# Side-chain preferences of a minibinder against a phage tail collar domain-containing protein

The target, a phage tail collar domain-containing protein from Bacteroidota, is represented by this sequence: MSFSGNAQDAMIGEVKLFAGNFAPRGWALCEGQLLSISSNSALFSILGTTYGGDGRTTFALPDLRGRTPIAPGTGPGLPTSRLGDRRGNTSVSKGDDAKTLPTLSLNYIIALQGIYPSRS

The starting design is a minibinder of 72 residues: SPIKRVRRRVRLESGKEYTIRIKFNRRTGVADIFVYDEEGRQVLPTIQSPDAARKTDDELIEHAVEVIRVHQ

Predicted complex (target, then binder):
């Protein structure tokens, strides 16, 4: 019996950064893809249609390509955010004066298999 | 190449045609399914079957068709 807490003990629905150019076995890249509910019922019970899908045949994973996740809720002096909200300007500034903060792209992965998380 | 690619055209009862492309990775067992309209635009998010090794091409196509029907 192992209690090491290694990656094999992921919770279903856990999201983490991964520097590889692939999804490890039991994980998927967070690219907004539709999954079948009938084949992924445990994950569906956690995500619902929060990120998309019809809720009858399919549901969607988060799409984190080009996005920074933030916590939902209302921090002091900050606007309210809800789980699954998508925000921000999708257009770049026109002209030659546009600036962005430096970024480095890493993959986000979500666990499809693992320990089912208990609700409190 | 570990990648198998399948392309099928389907016509639904609405009369609309779609092109379904499947990208199956033999090493991982994952299939990605892309649905395009007659203008070549991808009209659904990518459908992913993470355990497609046990499925035939026809089963994957039928899954895509069912998703299209629900979204019409």
């Amino acid at each position: 019996m192992s209690f090491s807490g290694n990656a094999q003990d992921a919770m279903i629905g856990e999201v983490k950064l991964f520097a590889g150019n692939f999804a490890p076995r039991g994980w998927a890249l967070c690219e907004g893809q539709l999954l079948s509910i009938s084949s992924n019922s445990a994950l569906f019970s956690i995500l619902g249609t929060t990120y998309g899908g019809d809720g009858r045949t399919t549901f969607a994973l988060p799409d984190l390509r080009g996005r920074t996740p933030i916590a939902p809720g209302t921090g002091p002096g900050l606007p309210t955010s809800r789980l699954g909200d998508r925000r921000g300007n999708t257009s770049v500034s026109k002209g030659d004066d546009a600036k962005t903060l430096p970024t480095l792209s890493l993959n986000y992965i979500i666990a499809l298999q693992g320990i089912y998380p208990s609700r409190s | 190449s570990p990648i198998k690619r399948v392309r099928r055209r389907v016509r639904l009862e609405s009369g609309k045609e779609y092109t379904i492309r499947i990208k199956f990775n033999r090493r991982t067992g994952v299939a990605d399914i892309f649905v395009y309209d007659e203008e070549g635009r991808q009209v659904l998010p990518t459908i992913q079957s993470p355990d497609a090794a046990r499925k035939t091409d026809d089963e994957l196509i039928e899954h895509a068709v069912e998703v299209i029907r629900v979204h019409q």

The site has two parts. Along a target strand, binder T46 and Q48 form backbone hydrogen bonds with L34, while binder P45 and I47 pack against that leucine. Nearby, the binder's helix lays H63 against target S36, V67 against T58, and V70 and H71 against D54.

All structures and outcomes here come from computation, and no affinity has been measured. Each round makes one or two replacements in the parent sequence, the best design so far, and is judged against it.

## The paired strand and the adjoining helix

Round 1 tests T46->L/E66->M. Binder T46 pairs its backbone with target L34, and E66, on the helix, grazes target T57. The predicted binding verdict is much worsened. The variant cannot be placed on the target with confidence, so there are no contacts to show which replacement is responsible.

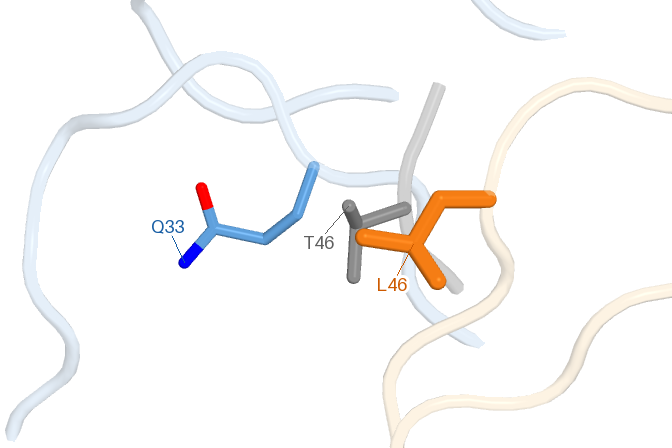
T46->L beside target Q33, with the old side chain in gray, the new one in orange and the target in blue. Only one of the repeated predictions is pictured each time, with dashes for its possible hydrogen bonds; the description keeps to bonds found in a majority of the models.

Round 2 tests T46->V/P50->N, changing the same threonine and a loop proline that rests on target L35 and L112. The verdict is improved predicted binding, and this variant becomes the parent sequence. V46 keeps the backbone bond to target L34, while N50 touches only L112. Valine retains threonine's branched shape and favours an extended backbone, which may suit the pairing, but neither replacement can be credited separately.

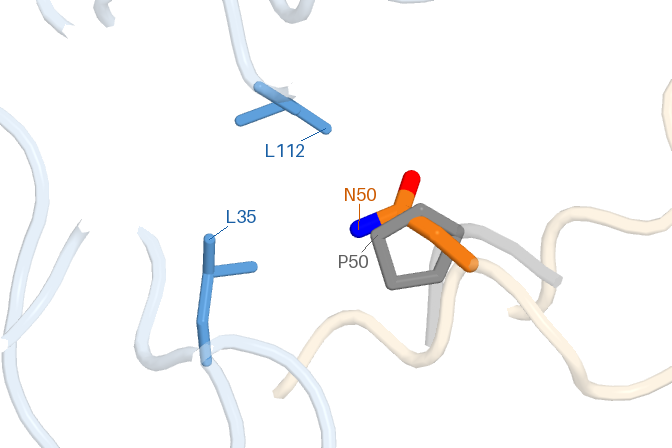
P50->N with target L35 and L112.

Round 3 makes H63->F on the helix, where the histidine now only brushes target S36 and T57. Under this variant, interaction with the target is predicted to be favoured, and F63 joins V46 and N50 in the parent sequence. The phenyl ring packs against target S36, plausibly because a larger, nonpolar ring covers this small residue better than histidine does.

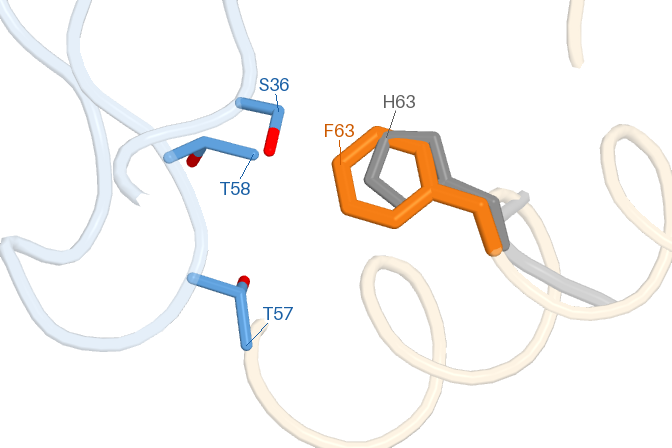
H63->F with target S36, T57 and T58.

Round 4 tests I47->P/V70->E. Binder I47 lies against target L34, and V70 against target D54. The pair is expected to leave the binder holding the target far less tightly. No reliable bound arrangement emerges. Proline could distort the binder's strand and glutamate could repel the target's aspartate, although their effects cannot be separated.

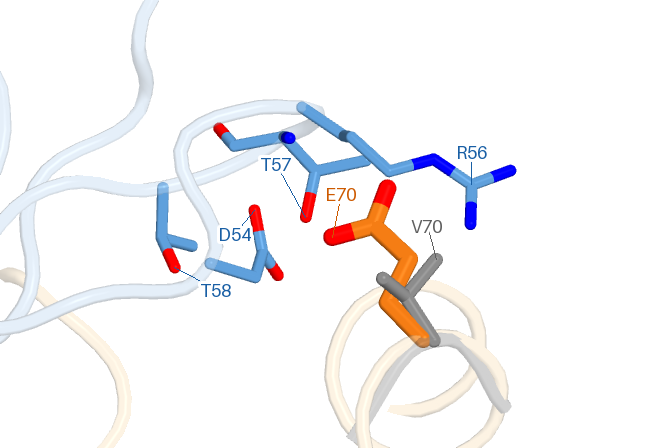
V70->E, laid onto the parent's pose, with target D54, R56, T57 and T58.

Round 5 introduces Q48->S/N50->M. Binder Q48 touches and hydrogen-bonds to target Q33, besides pairing with L34, and N50 contacts target L112. The computed binding verdict is about steady, and the parent sequence is retained. S48 loses the hydrogen bond to Q33 but keeps the packing and the backbone bond, while M50 still reaches L112. The lost bond therefore seems dispensable, unless methionine compensates for it.

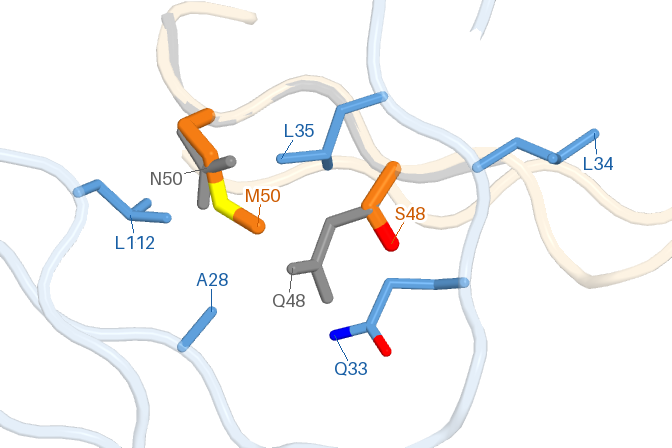
Q48->S/N50->M with target A28, Q33, L34, L35 and L112.

Round 6 makes P45->F, replacing the loop proline that sits against target L34. The modelled verdict is greatly reduced binding. The binder's position becomes uncertain, so any explanation is tentative: the aromatic ring may be too large, or the loop may need proline's rigidity.

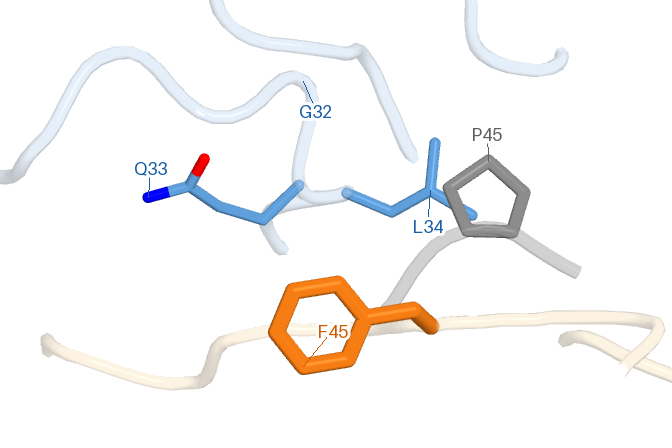
P45->F, laid onto the parent's pose, with target G32, Q33 and L34.

## The helix over target S36 and T57

Round 7 applies E66->G to a helix glutamate that, in the current parent sequence, packs against target T57. Interaction under this variant is predicted to be strongly disfavoured. G66 makes no persistent contact with the target. Removing the side chain probably costs useful packing, and glycine may also loosen the helix.

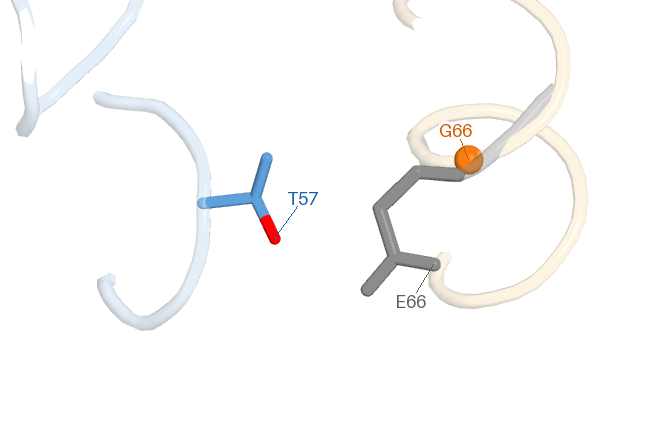
E66->G with target T57.

Round 8 tests F63->M, exchanging the ring that covers target S36 for a flexible chain. By prediction, this leaves the binder attached less tightly. M63 only skims S36, and binder E66 loses its packing on target T57. The ring may therefore help to seat the next turn of the helix as well as making its own contact.

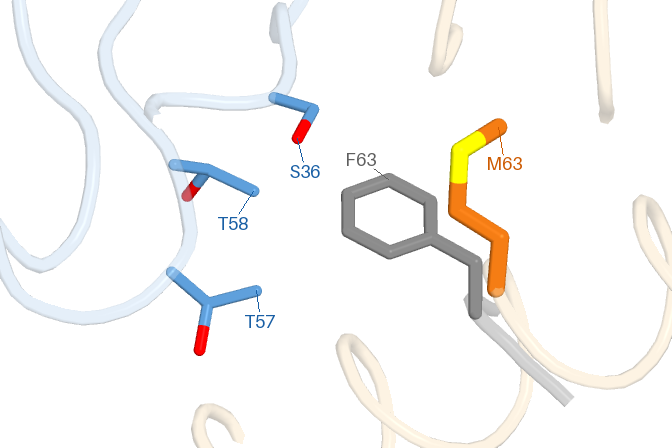
F63->M with target S36, T57 and T58.

## The loop and strand around target L34

Round 9 makes Q48->R at the glutamine that bonds to target Q33 and to the backbone of L34. The binding verdict, as modelled, is sharply worsened. R48 keeps the backbone bond and lies against target Q33 and L35, and binder H71 gains contact with target D54, but the hydrogen bond to Q33 disappears. Since the serine variant also lacks that bond at no evident cost, arginine's bulk or charge is the likelier problem.

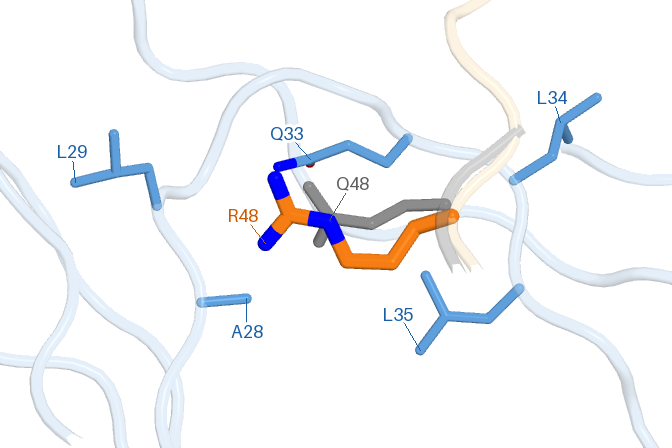
Q48->R with target A28, L29, Q33, L34 and L35.

Round 10 tests P45->G, again at the proline resting on target L34. The verdict is a large reduction in predicted binding. No dependable placement on the target is found. Glycine cannot crowd the site, which suggests that proline supplies something of its own, whether packing or a restrained backbone.

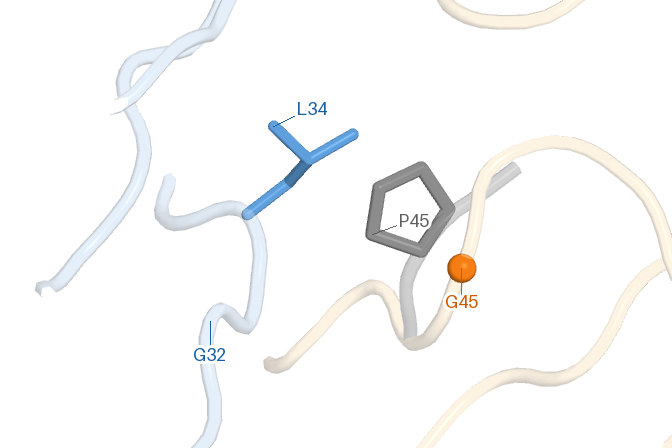
P45->G with target G32 and L34.

Round 11 introduces P45->Q/F63->E at binder residues that contact target L34 and S36, respectively. Under this variant, the interaction is expected to be heavily disfavoured. Q45 still touches L34 and adds a hydrogen bond to the backbone of target G32, but E63 hardly reaches S36, and binder E66 no longer packs against target T57. The new bond apparently cannot offset the loss of two nonpolar rings, though the share of each is unknown.

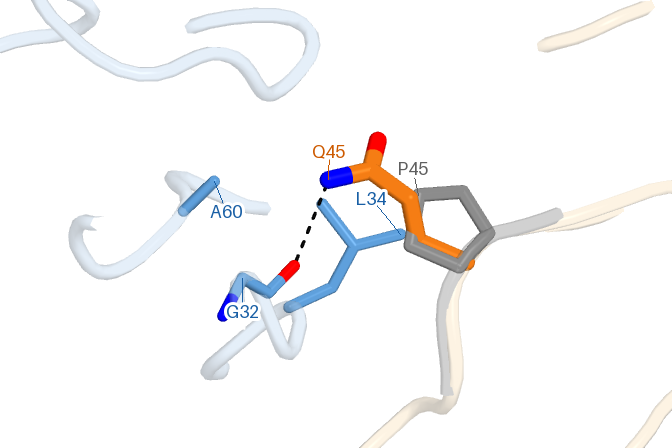
P45->Q with target G32, L34 and A60.

Round 12 tests I47->V/Q48->W in the binder's strand, where I47 packs against target L34 and Q48 bonds to both Q33 and L34. The prediction is that the binder holds the target much less tightly. Its bound position is unresolved. Tryptophan may be too bulky, as suspected for arginine, and valine may cover the leucine less fully, but neither is tested alone.

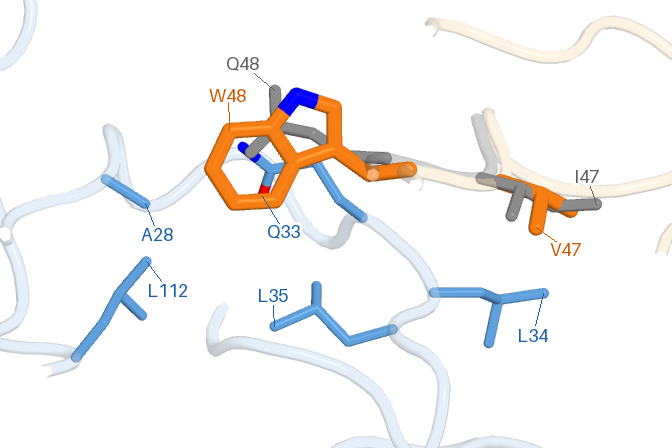
I47->V/Q48->W with target A28, Q33, L34, L35 and L112.

Round 13 makes P45->I/V46->W at two binder residues that meet target L34, the first by packing and the second through its backbone. The computed binding verdict is greatly worsened. W46 preserves the backbone bond and reaches target E31 and Q33, whereas I45 makes only glancing contact with G32, Q33 and L34. The result fits the other losses of this proline, although tryptophan may contribute.

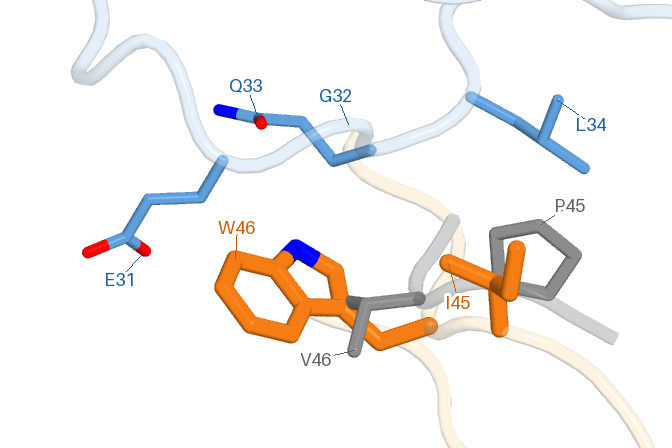
P45->I/V46->W with target E31, G32, Q33 and L34.

## The helix face and an outlying loop position

Round 14 tests F63->H/V70->H, where binder F63 covers target S36 and V70 meets target D54. The verdict on this pair is reduced binding in the prediction. H70 packs against target D54 and R56 and hydrogen-bonds to T57, while H63 returns to its faint contact with S36 and T57. Undoing round 3 could account for the decline, so the value of H70 itself remains open.

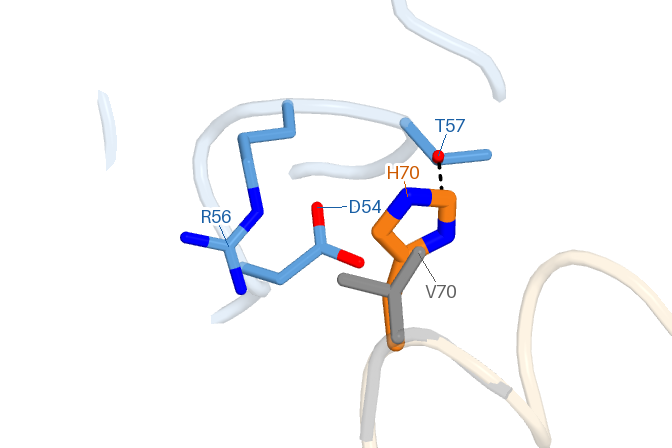
V70->H with target D54, R56 and T57.

Round 15 makes Q42->R at a binder loop residue with no lasting target contact. Under this variant, the modelled interaction is essentially unaffected, and the parent sequence stays as it is. R42 does not engage the target either, which presumably explains why the added charge matters so little.

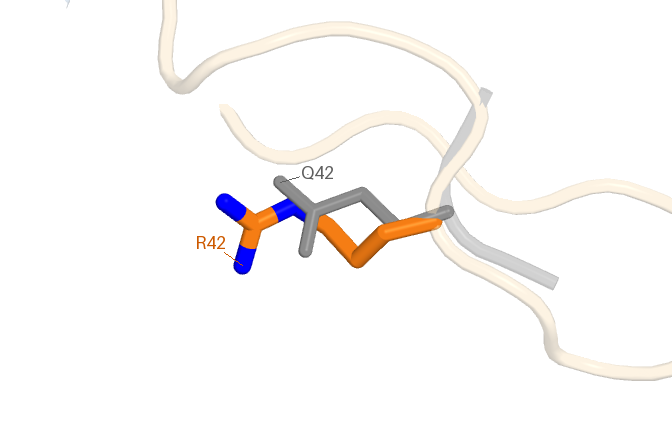
Q42->R, with no target residue near enough to be drawn.

Round 16 introduces F63->M/E66->A at the helix residues lying on target S36 and T57. This is expected to leave the binder far more weakly bound. M63 packs against S36, but A66 has no stable contact, and binder N50 loses target L112. The decline exceeds that of F63->M alone, which implicates E66->A. Because alanine suits a helix, the glutamate side chain itself probably matters, both here and in round 7.

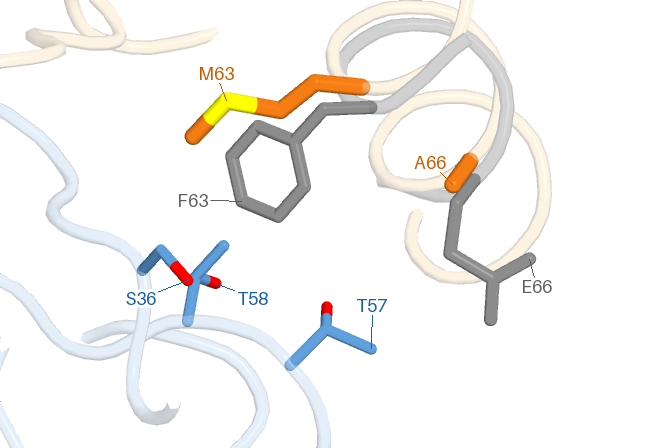
F63->M/E66->A with target S36, T57 and T58.

Round 17 tests F63->S, putting a small polar residue in place of the ring on target S36. The verdict for predicted binding is that it worsens. S63 has no consistent contact with the target, and binder E66 again loses its packing on target T57. This supports the inference that phenylalanine helps to position this stretch of helix.

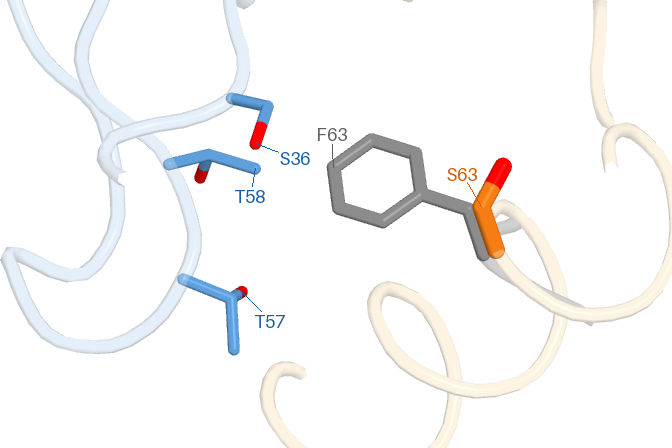
F63->S with target S36, T57 and T58.

## The branched side chains near target L34 and T58

Round 18 makes V46->M/V67->H. Binder V46 pairs with the backbone of target L34, and V67 sits on target T58. With these replacements, interaction is predicted to be strongly disfavoured. M46 keeps the backbone bond and adds contact with target Q33, and H67 touches both T57 and T58, while binder E66 loses T57. Histidine may displace its neighbour, or methionine may support the backbone pairing less well than valine.

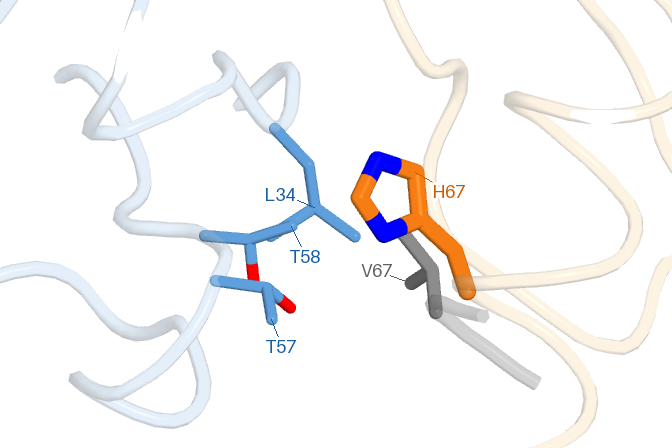
V67->H with target L34, T57 and T58.

Round 19 tests I47->T at the strand residue lying against target L34. In the prediction, the binder is left holding the target far less tightly. T47 still contacts L34, and binder H71 gains target D54, so the contacts alone do not explain the loss. A smaller side chain bearing a hydroxyl is plausibly a poorer partner for leucine.

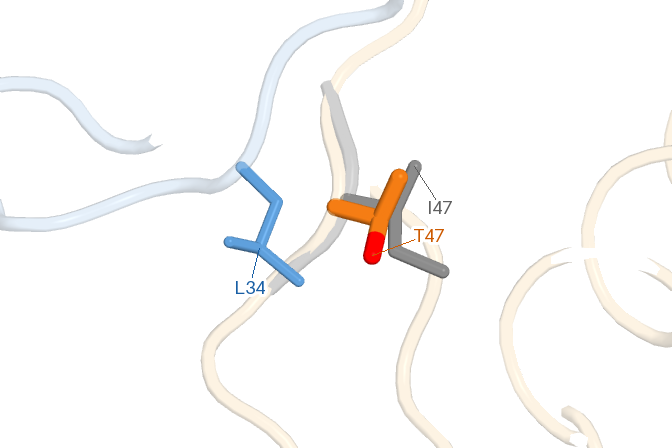
I47->T with target L34.

## The interface as a whole

The best design is the parent sequence established in round 3, which carries T46->V/P50->N/H63->F and is predicted to bind far better than the start.

Its sequence is: SPIKRVRRRVRLESGKEYTIRIKFNRRTGVADIFVYDEEGRQVLPVIQSNDAARKTDDELIEFAVEVIRVHQ

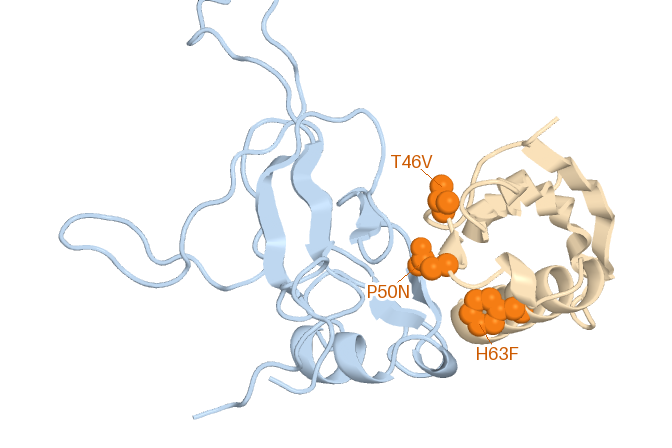
The final complex, with the target in pale blue, the binder in pale orange and the side chains that differ from the start as orange spheres.

The predictions favour a binder organised around target L34, with backbone hydrogen bonds from positions 46 and 48 and nonpolar packing from P45 and I47. Every variant that alters either of those packing residues fares far worse. Position 46 appears to suit a compact, branched residue such as valine, although larger ones are tested only in pairs. Position 48 favours glutamine and may accept serine, whereas variants with arginine or tryptophan do poorly. Position 50 reaches target L112 with either asparagine or methionine.

On the binder's helix, the predictions favour phenylalanine at 63 against target S36 and glutamate at 66 against T57. Valines at 67 and 70 cover target T58 and D54, though neither is varied alone. The choices to avoid are trading F63 for a flexible or polar residue, shortening E66, making position 47 polar and, more tentatively, placing an acid beside target D54. Several variants gain contacts and still lose predicted binding, so this target seems to reward close fit at the existing positions more than added reach.